Our target is the antitoxin Xre/MbcA/ParS-like toxin-binding domain-containing protein from Sphingomonas.

Here is its sequence: MIYECDAAGAELKAVQAAWRSLAIRWELTWSEKTDLLPQGLEDTSSPPADTEHRMRILVEIGYRLDFADDAELCDWLRCPSALSNFYTPLELMTGGIADLRRFRLLVEQGGAA

And here is the starting minibinder: SEEEIIAIMTELTNKYLDNPNKPYTFVQLYFLVGSDLDNDYGIDTDDEVLKLLIAAVRKVMAERQ

This is the structural model for those sequences.
Amino acid sequence: MIYECDAAGAELKAVQAAWRSLAIRWELTWSEKTDLLPQGLEDTSSPPADTEHRMRILVEIGYRLDFADDAELCDWLRCPSALSNFYTPLELMTGGIADLRRFRLLVEQGGAA
Amino acid sequence: SEEEIIAIMTELTNKYLDNPNKPYTFVQLYFLVGSDLDNDYGIDTDDEVLKLLIAAVRKVMAERQ
């Protein structure tokens, strides 16, 4: 179970459970899941390093995005103007690890939502 | 060095903001300059560098208002 914690140090099974919950809460389609975790295999006992690293960051972002209304969160994730840029929040998170880390820090500093 | 990185961040941010045809937001500048640091300068943008970037972009934007 991961509450206020840093997902970087959590057990893999707990991270995988948090990812599944996040995917439900964000109403991710299979295409969106593939875009966020391009190497896949997130449900296996030994996922690719990139998959595990991305899941840990995404789960952390999920805990920081404090929306009271999940419908508003889902709309925000897919709205190009949510961050006043050319890309949706989801699209920004589909970039490389460097972009995902940039997004995480922005959310942590209160600049995204 | 930290001073050198901040100078690069400042220069890049000013370059984007000097474009009269594109009113960049803070978030757009943060991602664009961050990407430029990685791709063009080979600077590893860990969390400490990114905190400097946020501060630098905000400072440039504030000075130009």

Every structure and binding effect I describe is computed rather than measured.

We begin with two binder mutations, Y to W at position 30 and S to K at position 35. Y30 hydrogen-bonds to the backbone of target R102 and rests against R102 and L106, while S35 only grazes R102. The variant's predicted affinity falls sharply, and no reliable bound structure emerges. Tryptophan lacks tyrosine's hydroxyl and may be too bulky, but this pair alone cannot assign blame. The starting design remains our template, the best design so far.

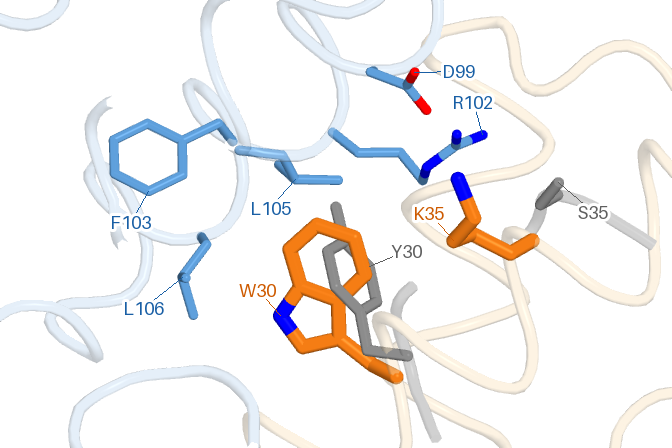
Y to W at position 30 and S to K at position 35, with old side chains gray, new ones orange, and target residues including D99, R102 and L106 blue. Only one of the repeated predictions is pictured each time, with dashes for its possible hydrogen bonds; a bond that most other predictions lack is treated as absent in the text.

Next come K to Y at position 22 and F to Q at position 26. The loop residue K22 brushes target F86, and F26, in helix 2, leans on target L106. This variant is predicted to associate far less readily, with no dependable placement. A polar amide may be a poor substitute for a ring beside leucine, though either mutation could be responsible.

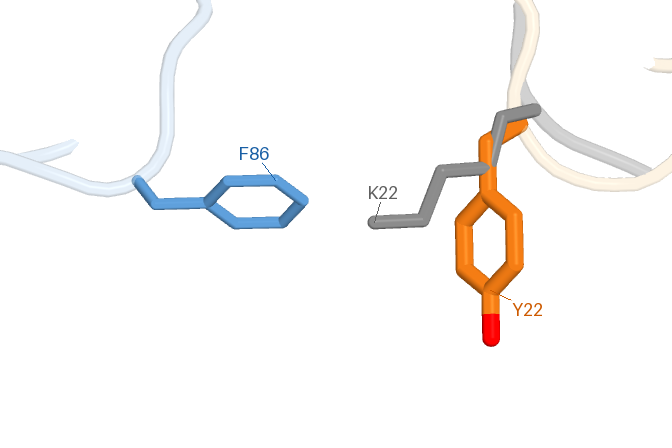
K to Y at position 22 near target F86, overlaid on the template's pose.

Now take Y to L at position 30 with L to Y at position 50. Y30 holds the backbone of target R102, and L50, in helix 3, lies against target R102 and L105. The pair may make the binder far less potent, and its modelled position becomes uncertain. Leucine cannot supply Y30's hydrogen bond, and tyrosine might crowd position 50.

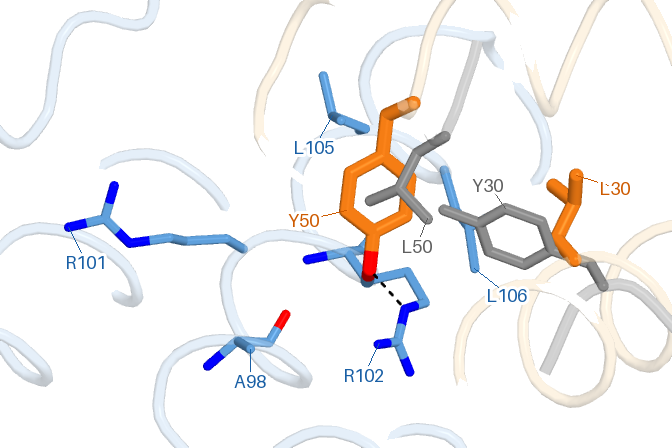
Y to L at position 30 and L to Y at position 50, near target R102, L105 and L106.

Consider D to S at position 47, in helix 3. The aspartate touches target L105 and sits near the similarly charged E108. Predicted affinity decreases. Serine hardly reaches L105, and although binder K51 picks up target Q109, binder T45 loses its hydrogen bond to target R102. The lost contacts seem to outweigh any relief from repulsion.

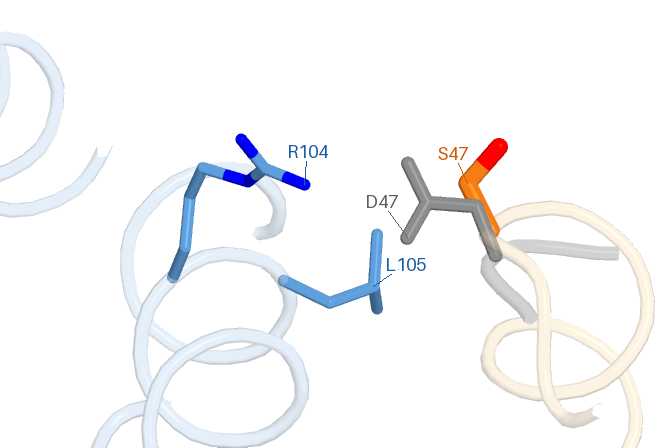
D to S at position 47, beside target R104 and L105.

Farther along that helix, we try I to F at position 54, where isoleucine meets target L105 and Q109. The variant is predicted to associate more readily and becomes the template. F54 lies against target L106 and Q109, and binder L50 gains target R101. The larger ring probably covers this surface better, even though binder F26 eases off L106 and binder T45 loses its bond to target R102.

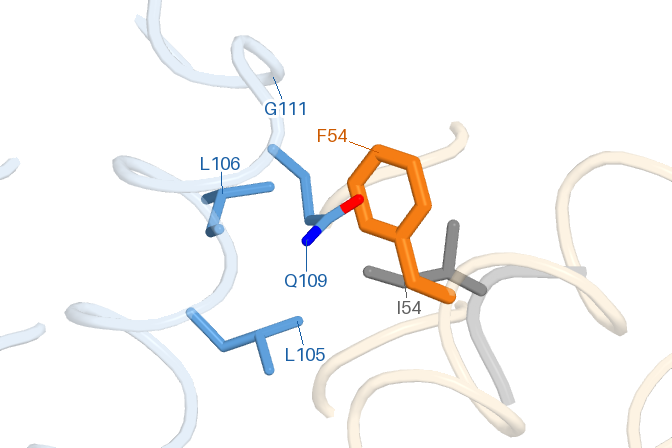
I to F at position 54, among target L105, L106, Q109 and G111.

What about F to N at position 31? This helix 2 ring nestles against target L92, R102 and F103. The mutation is expected to leave the binder much less potent. Asparagine only skims L92 and R102, and the backbone bond from binder G34 to R102 disappears. A small polar group apparently cannot fill this largely hydrophobic patch.

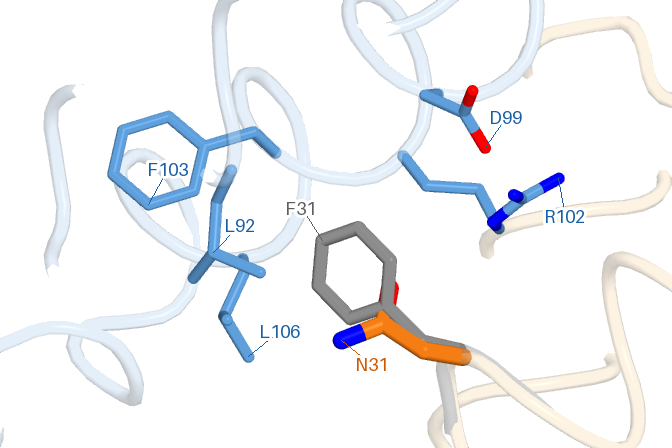
F to N at position 31, facing target L92, R102 and F103.

We return to D to S at position 47, where the current template's aspartate forms a salt bridge with target R104. Computed affinity decreases. Serine makes only glancing contact with target L105, and binder Y30 settles against that leucine. Losing the charge pair is the likely cost here.

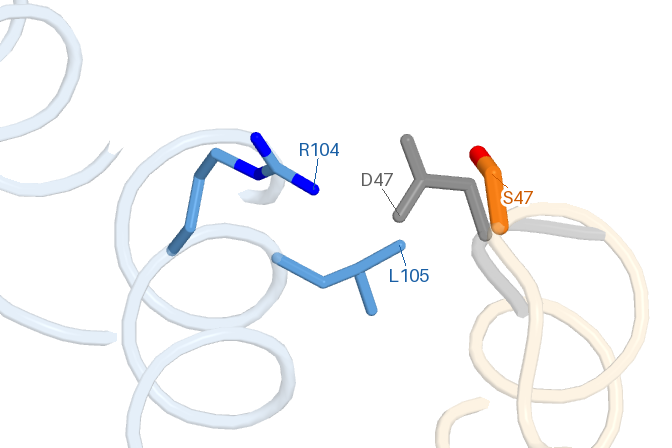
D to S at position 47, with target R104 and L105.

Next is F to V at position 31, replacing the ring that contacts target L92, R102 and F103. This variant is predicted to associate far less readily and has no convincing bound arrangement. Taken with asparagine, valine suggests that this position needs size as well as hydrophobic character.

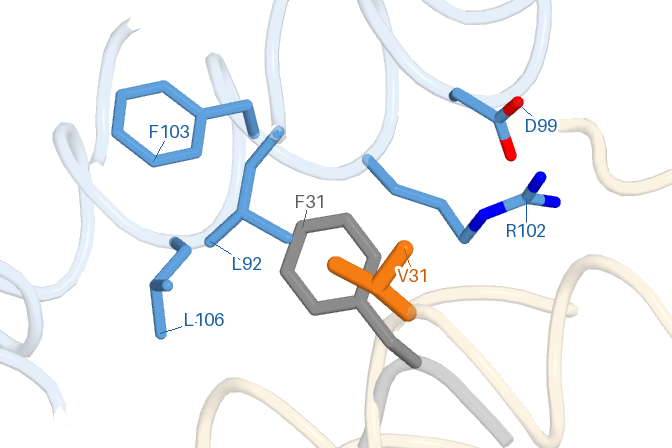
F to V at position 31, near target L92, R102 and F103.

Now we combine P to H at position 23 with S to K at position 35. The loop proline has no lasting target contact, and the serine just reaches target R102. The pair may make the binder more potent, and both mutations join the template. H23 makes no steady contact either, but K35 forms a salt bridge with target D99, despite the positive R102 nearby. That bridge plausibly explains the gain, although neither mutation is tested alone. It also points suspicion at tryptophan in our first variant.

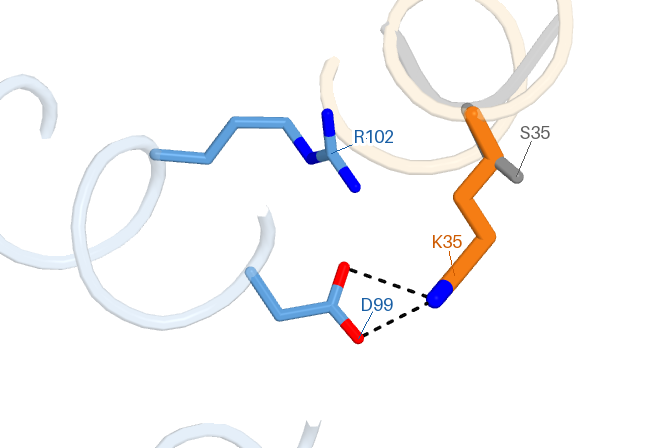
S to K at position 35, beside target D99 and R102.

We turn to F to W at position 26, where phenylalanine now only brushes target L106. Predicted affinity drops steeply. Yet tryptophan sits more fully against L106, so the contacts do not explain the loss.

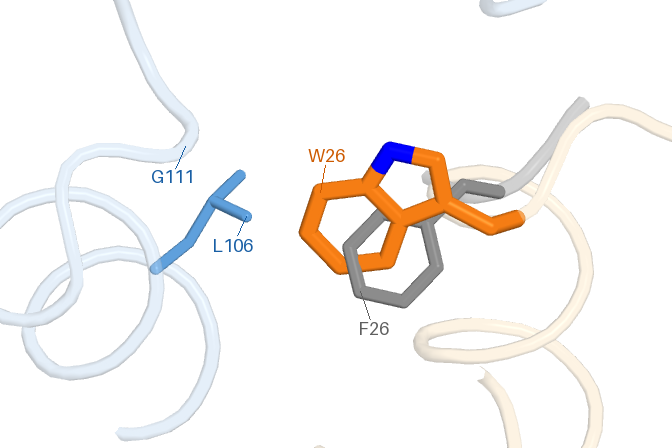
F to W at position 26, near target L106 and G111.

Our next variant carries Q to H at position 28 and G to D at position 34, both in helix 2. Q28 skims the target loop at S84, N85 and F86, and the G34 backbone hydrogen-bonds to target R102. It is expected to associate far less readily, and no trustworthy complex emerges. Adding a side chain at position 34 might obstruct R102, but the histidine could also be at fault.

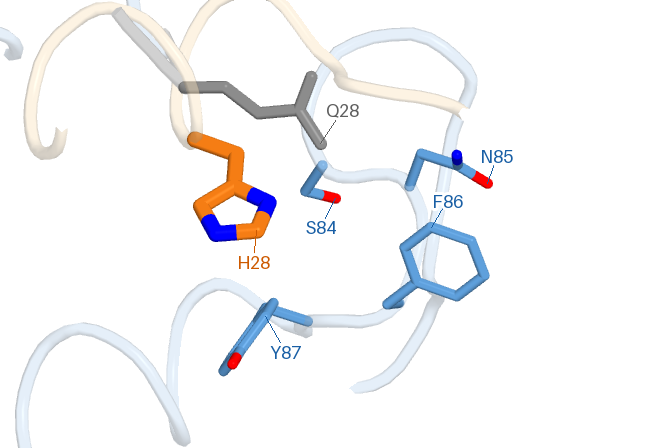
Q to H at position 28, by target S84, N85, F86 and Y87.

Suppose we make F to Y at position 26, on the ring that lightly touches target L106. The binder is predicted to become far less potent, with no settled placement. The added hydroxyl may be hard to accommodate, though we have no contacts to confirm that.

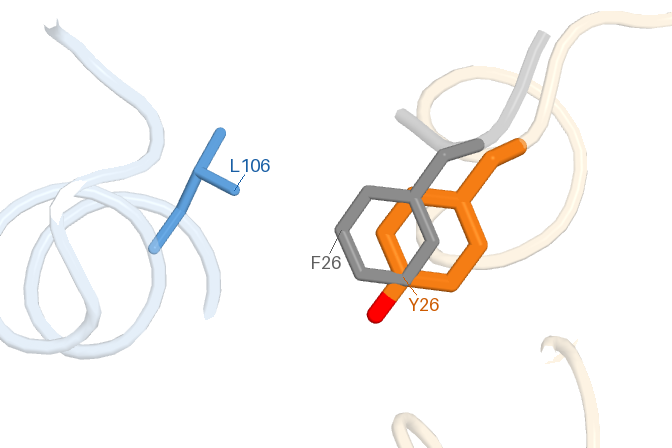
F to Y at position 26, beside target L106.

Then comes N to D at position 19, a loop site without persistent target contact. Predicted affinity is roughly maintained, and we keep the existing template. Aspartate makes no steady contact either, so its charge is probably too remote to matter.

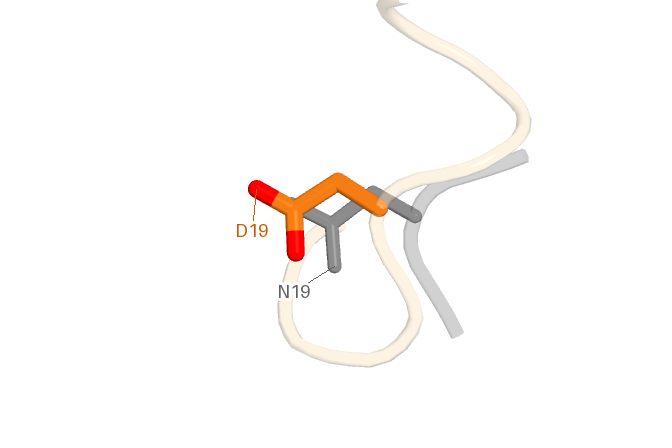
N to D at position 19, with no target residue close enough to show.

Now try F to M at position 26, exchanging the ring that grazes target L106 for a flexible chain. The variant is predicted to associate much less readily. Methionine has no stable target contact, binder F31 trades target D99 for L106, and binder F54 loses a contact with target L105. Since larger, more polar and more flexible replacements all fare badly, phenylalanine's exact shape may help position its neighbours.

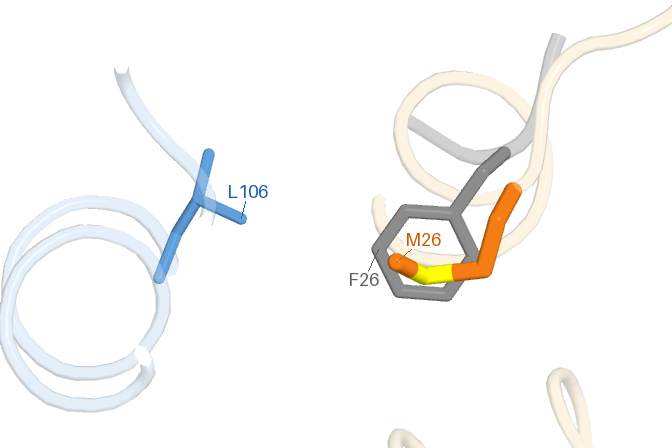
F to M at position 26, near target L106.

Next door is V to M at position 27. Valine sits against target L83 and L106. This mutation may render the binder far less potent, and the modelled complex is unreliable. The space perhaps suits a compact, branched side chain better than a long one.

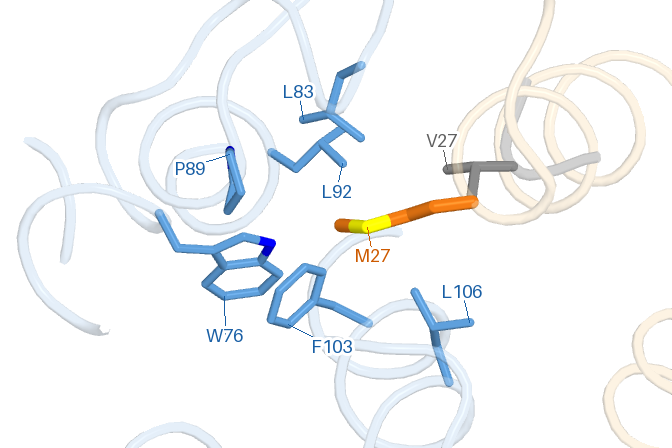
V to M at position 27, among target residues including L83, L92, F103 and L106.

Take Q to L at position 28, where glutamine lightly meets target S84, N85 and F86. Computed affinity decreases greatly, leaving no clear binding arrangement. Leucine's side chain cannot form hydrogen bonds, which may make it a poor partner for this loop's polar groups.

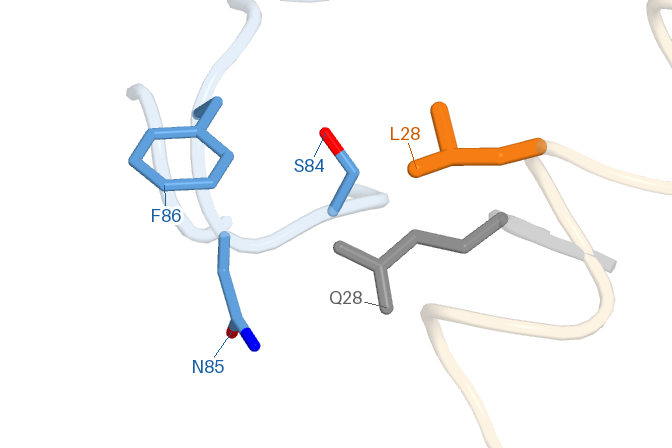
Q to L at position 28, overlaid on the template's pose beside target S84, N85 and F86.

Here we pair T to I at position 25 with F to H at position 26. The loop threonine skirts target L83, S84 and N85, and F26 brushes target L106. The variant is expected to associate far less readily, and it cannot be placed with confidence. That fits the sensitivity of position 26, although isoleucine may contribute.

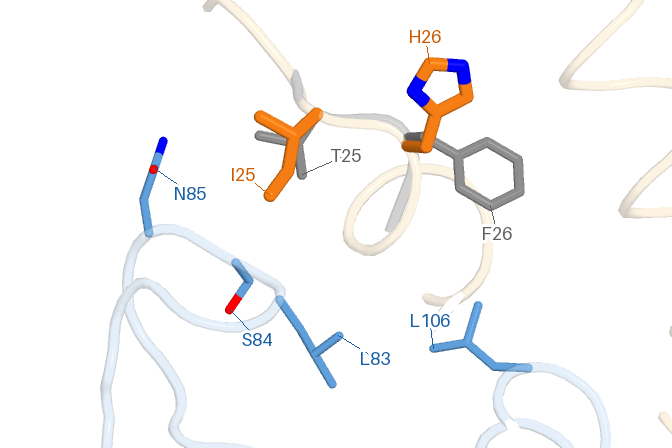
T to I at position 25 and F to H at position 26, overlaid on the template's pose near target L83, S84, N85 and L106.

Now consider Q to D at position 28, again replacing the glutamine that only skims target S84, N85 and F86. The binder is predicted to become far more potent, and this is our new template. D28 hydrogen-bonds to S84 and the backbone of N85, and fits against S84 and F86. The binder's neighbouring loop engages too: its H23 backbone bonds to target N85, its Y24 meets target F86, and its T25 bonds to the backbone of target L83. Binder F54 gives up target L105. A short hydrogen-bond acceptor seems to let the two loops draw together.

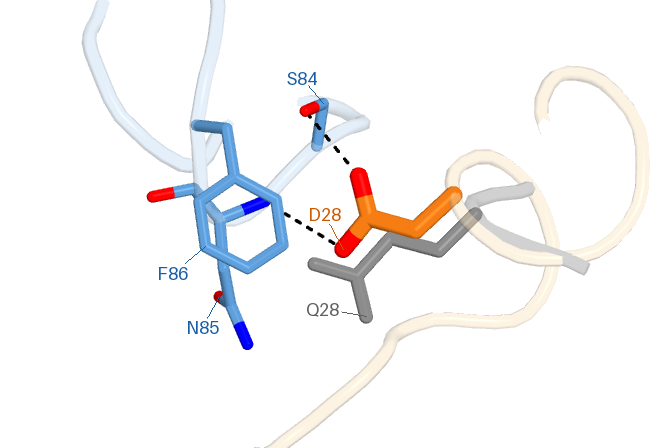
Q to D at position 28, with target S84, N85 and F86.

From there we try D to S at position 28, replacing the carboxylate bonded to target S84 and N85. Predicted affinity decreases. Serine scarcely reaches S84, and binder Y30 and F54 both lose target L106. Being short and polar is apparently not enough without aspartate's reach and bonding geometry.

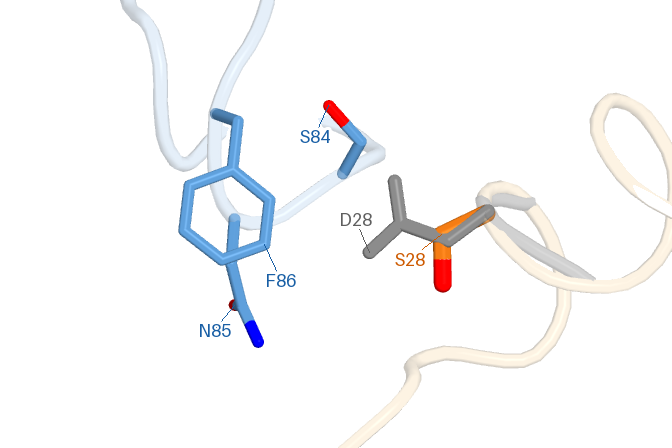
D to S at position 28, near target S84, N85 and F86.

The best design overall therefore carries P to H at position 23, Q to D at position 28, S to K at position 35 and I to F at position 54. It is predicted to bind far better than the starting design, through a confidently modelled interface.

Here is its sequence: SEEEIIAIMTELTNKYLDNPNKHYTFVDLYFLVGKDLDNDYGIDTDDEVLKLLFAAVRKVMAERQ

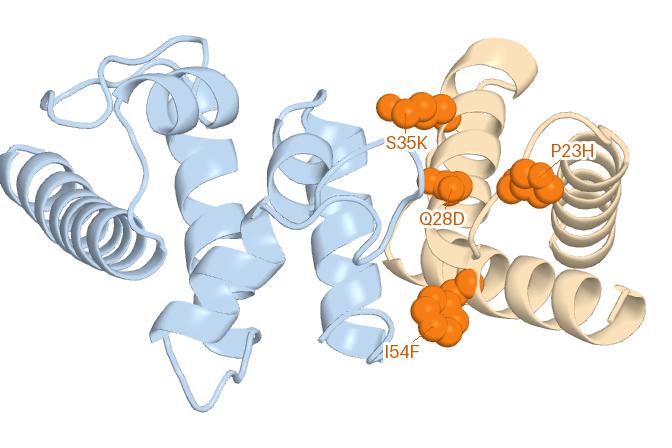
The whole final complex, with the target pale blue, the binder pale orange and side chains that differ from the start as orange spheres.

So what does this target want? At its loop from L83 to F86, the predictions favor aspartate at binder position 28, supported by binder residues 23 to 25. Across its hydrophobic surface, they favor closely matched shapes: a compact valine at binder position 27, phenylalanine at 31 against target L92 and F103, and phenylalanine at 54 against target L106 and Q109. Binder F26 is worth keeping despite its slight direct contact.

Around target R102, the favored binder keeps the hydrogen bond from Y30, the backbone bond from G34, the salt bridge from D38 and the packing of L50. Complementary charges flank that centre, with binder K35 meeting target D99 and binder D47 meeting target R104. The predictions argue against shrinking binder position 31, lengthening 27, replacing F26, or putting leucine at 28 or serine at 28 or 47. They also suggest caution at 30, 34 and 50, though that evidence comes only from paired mutations.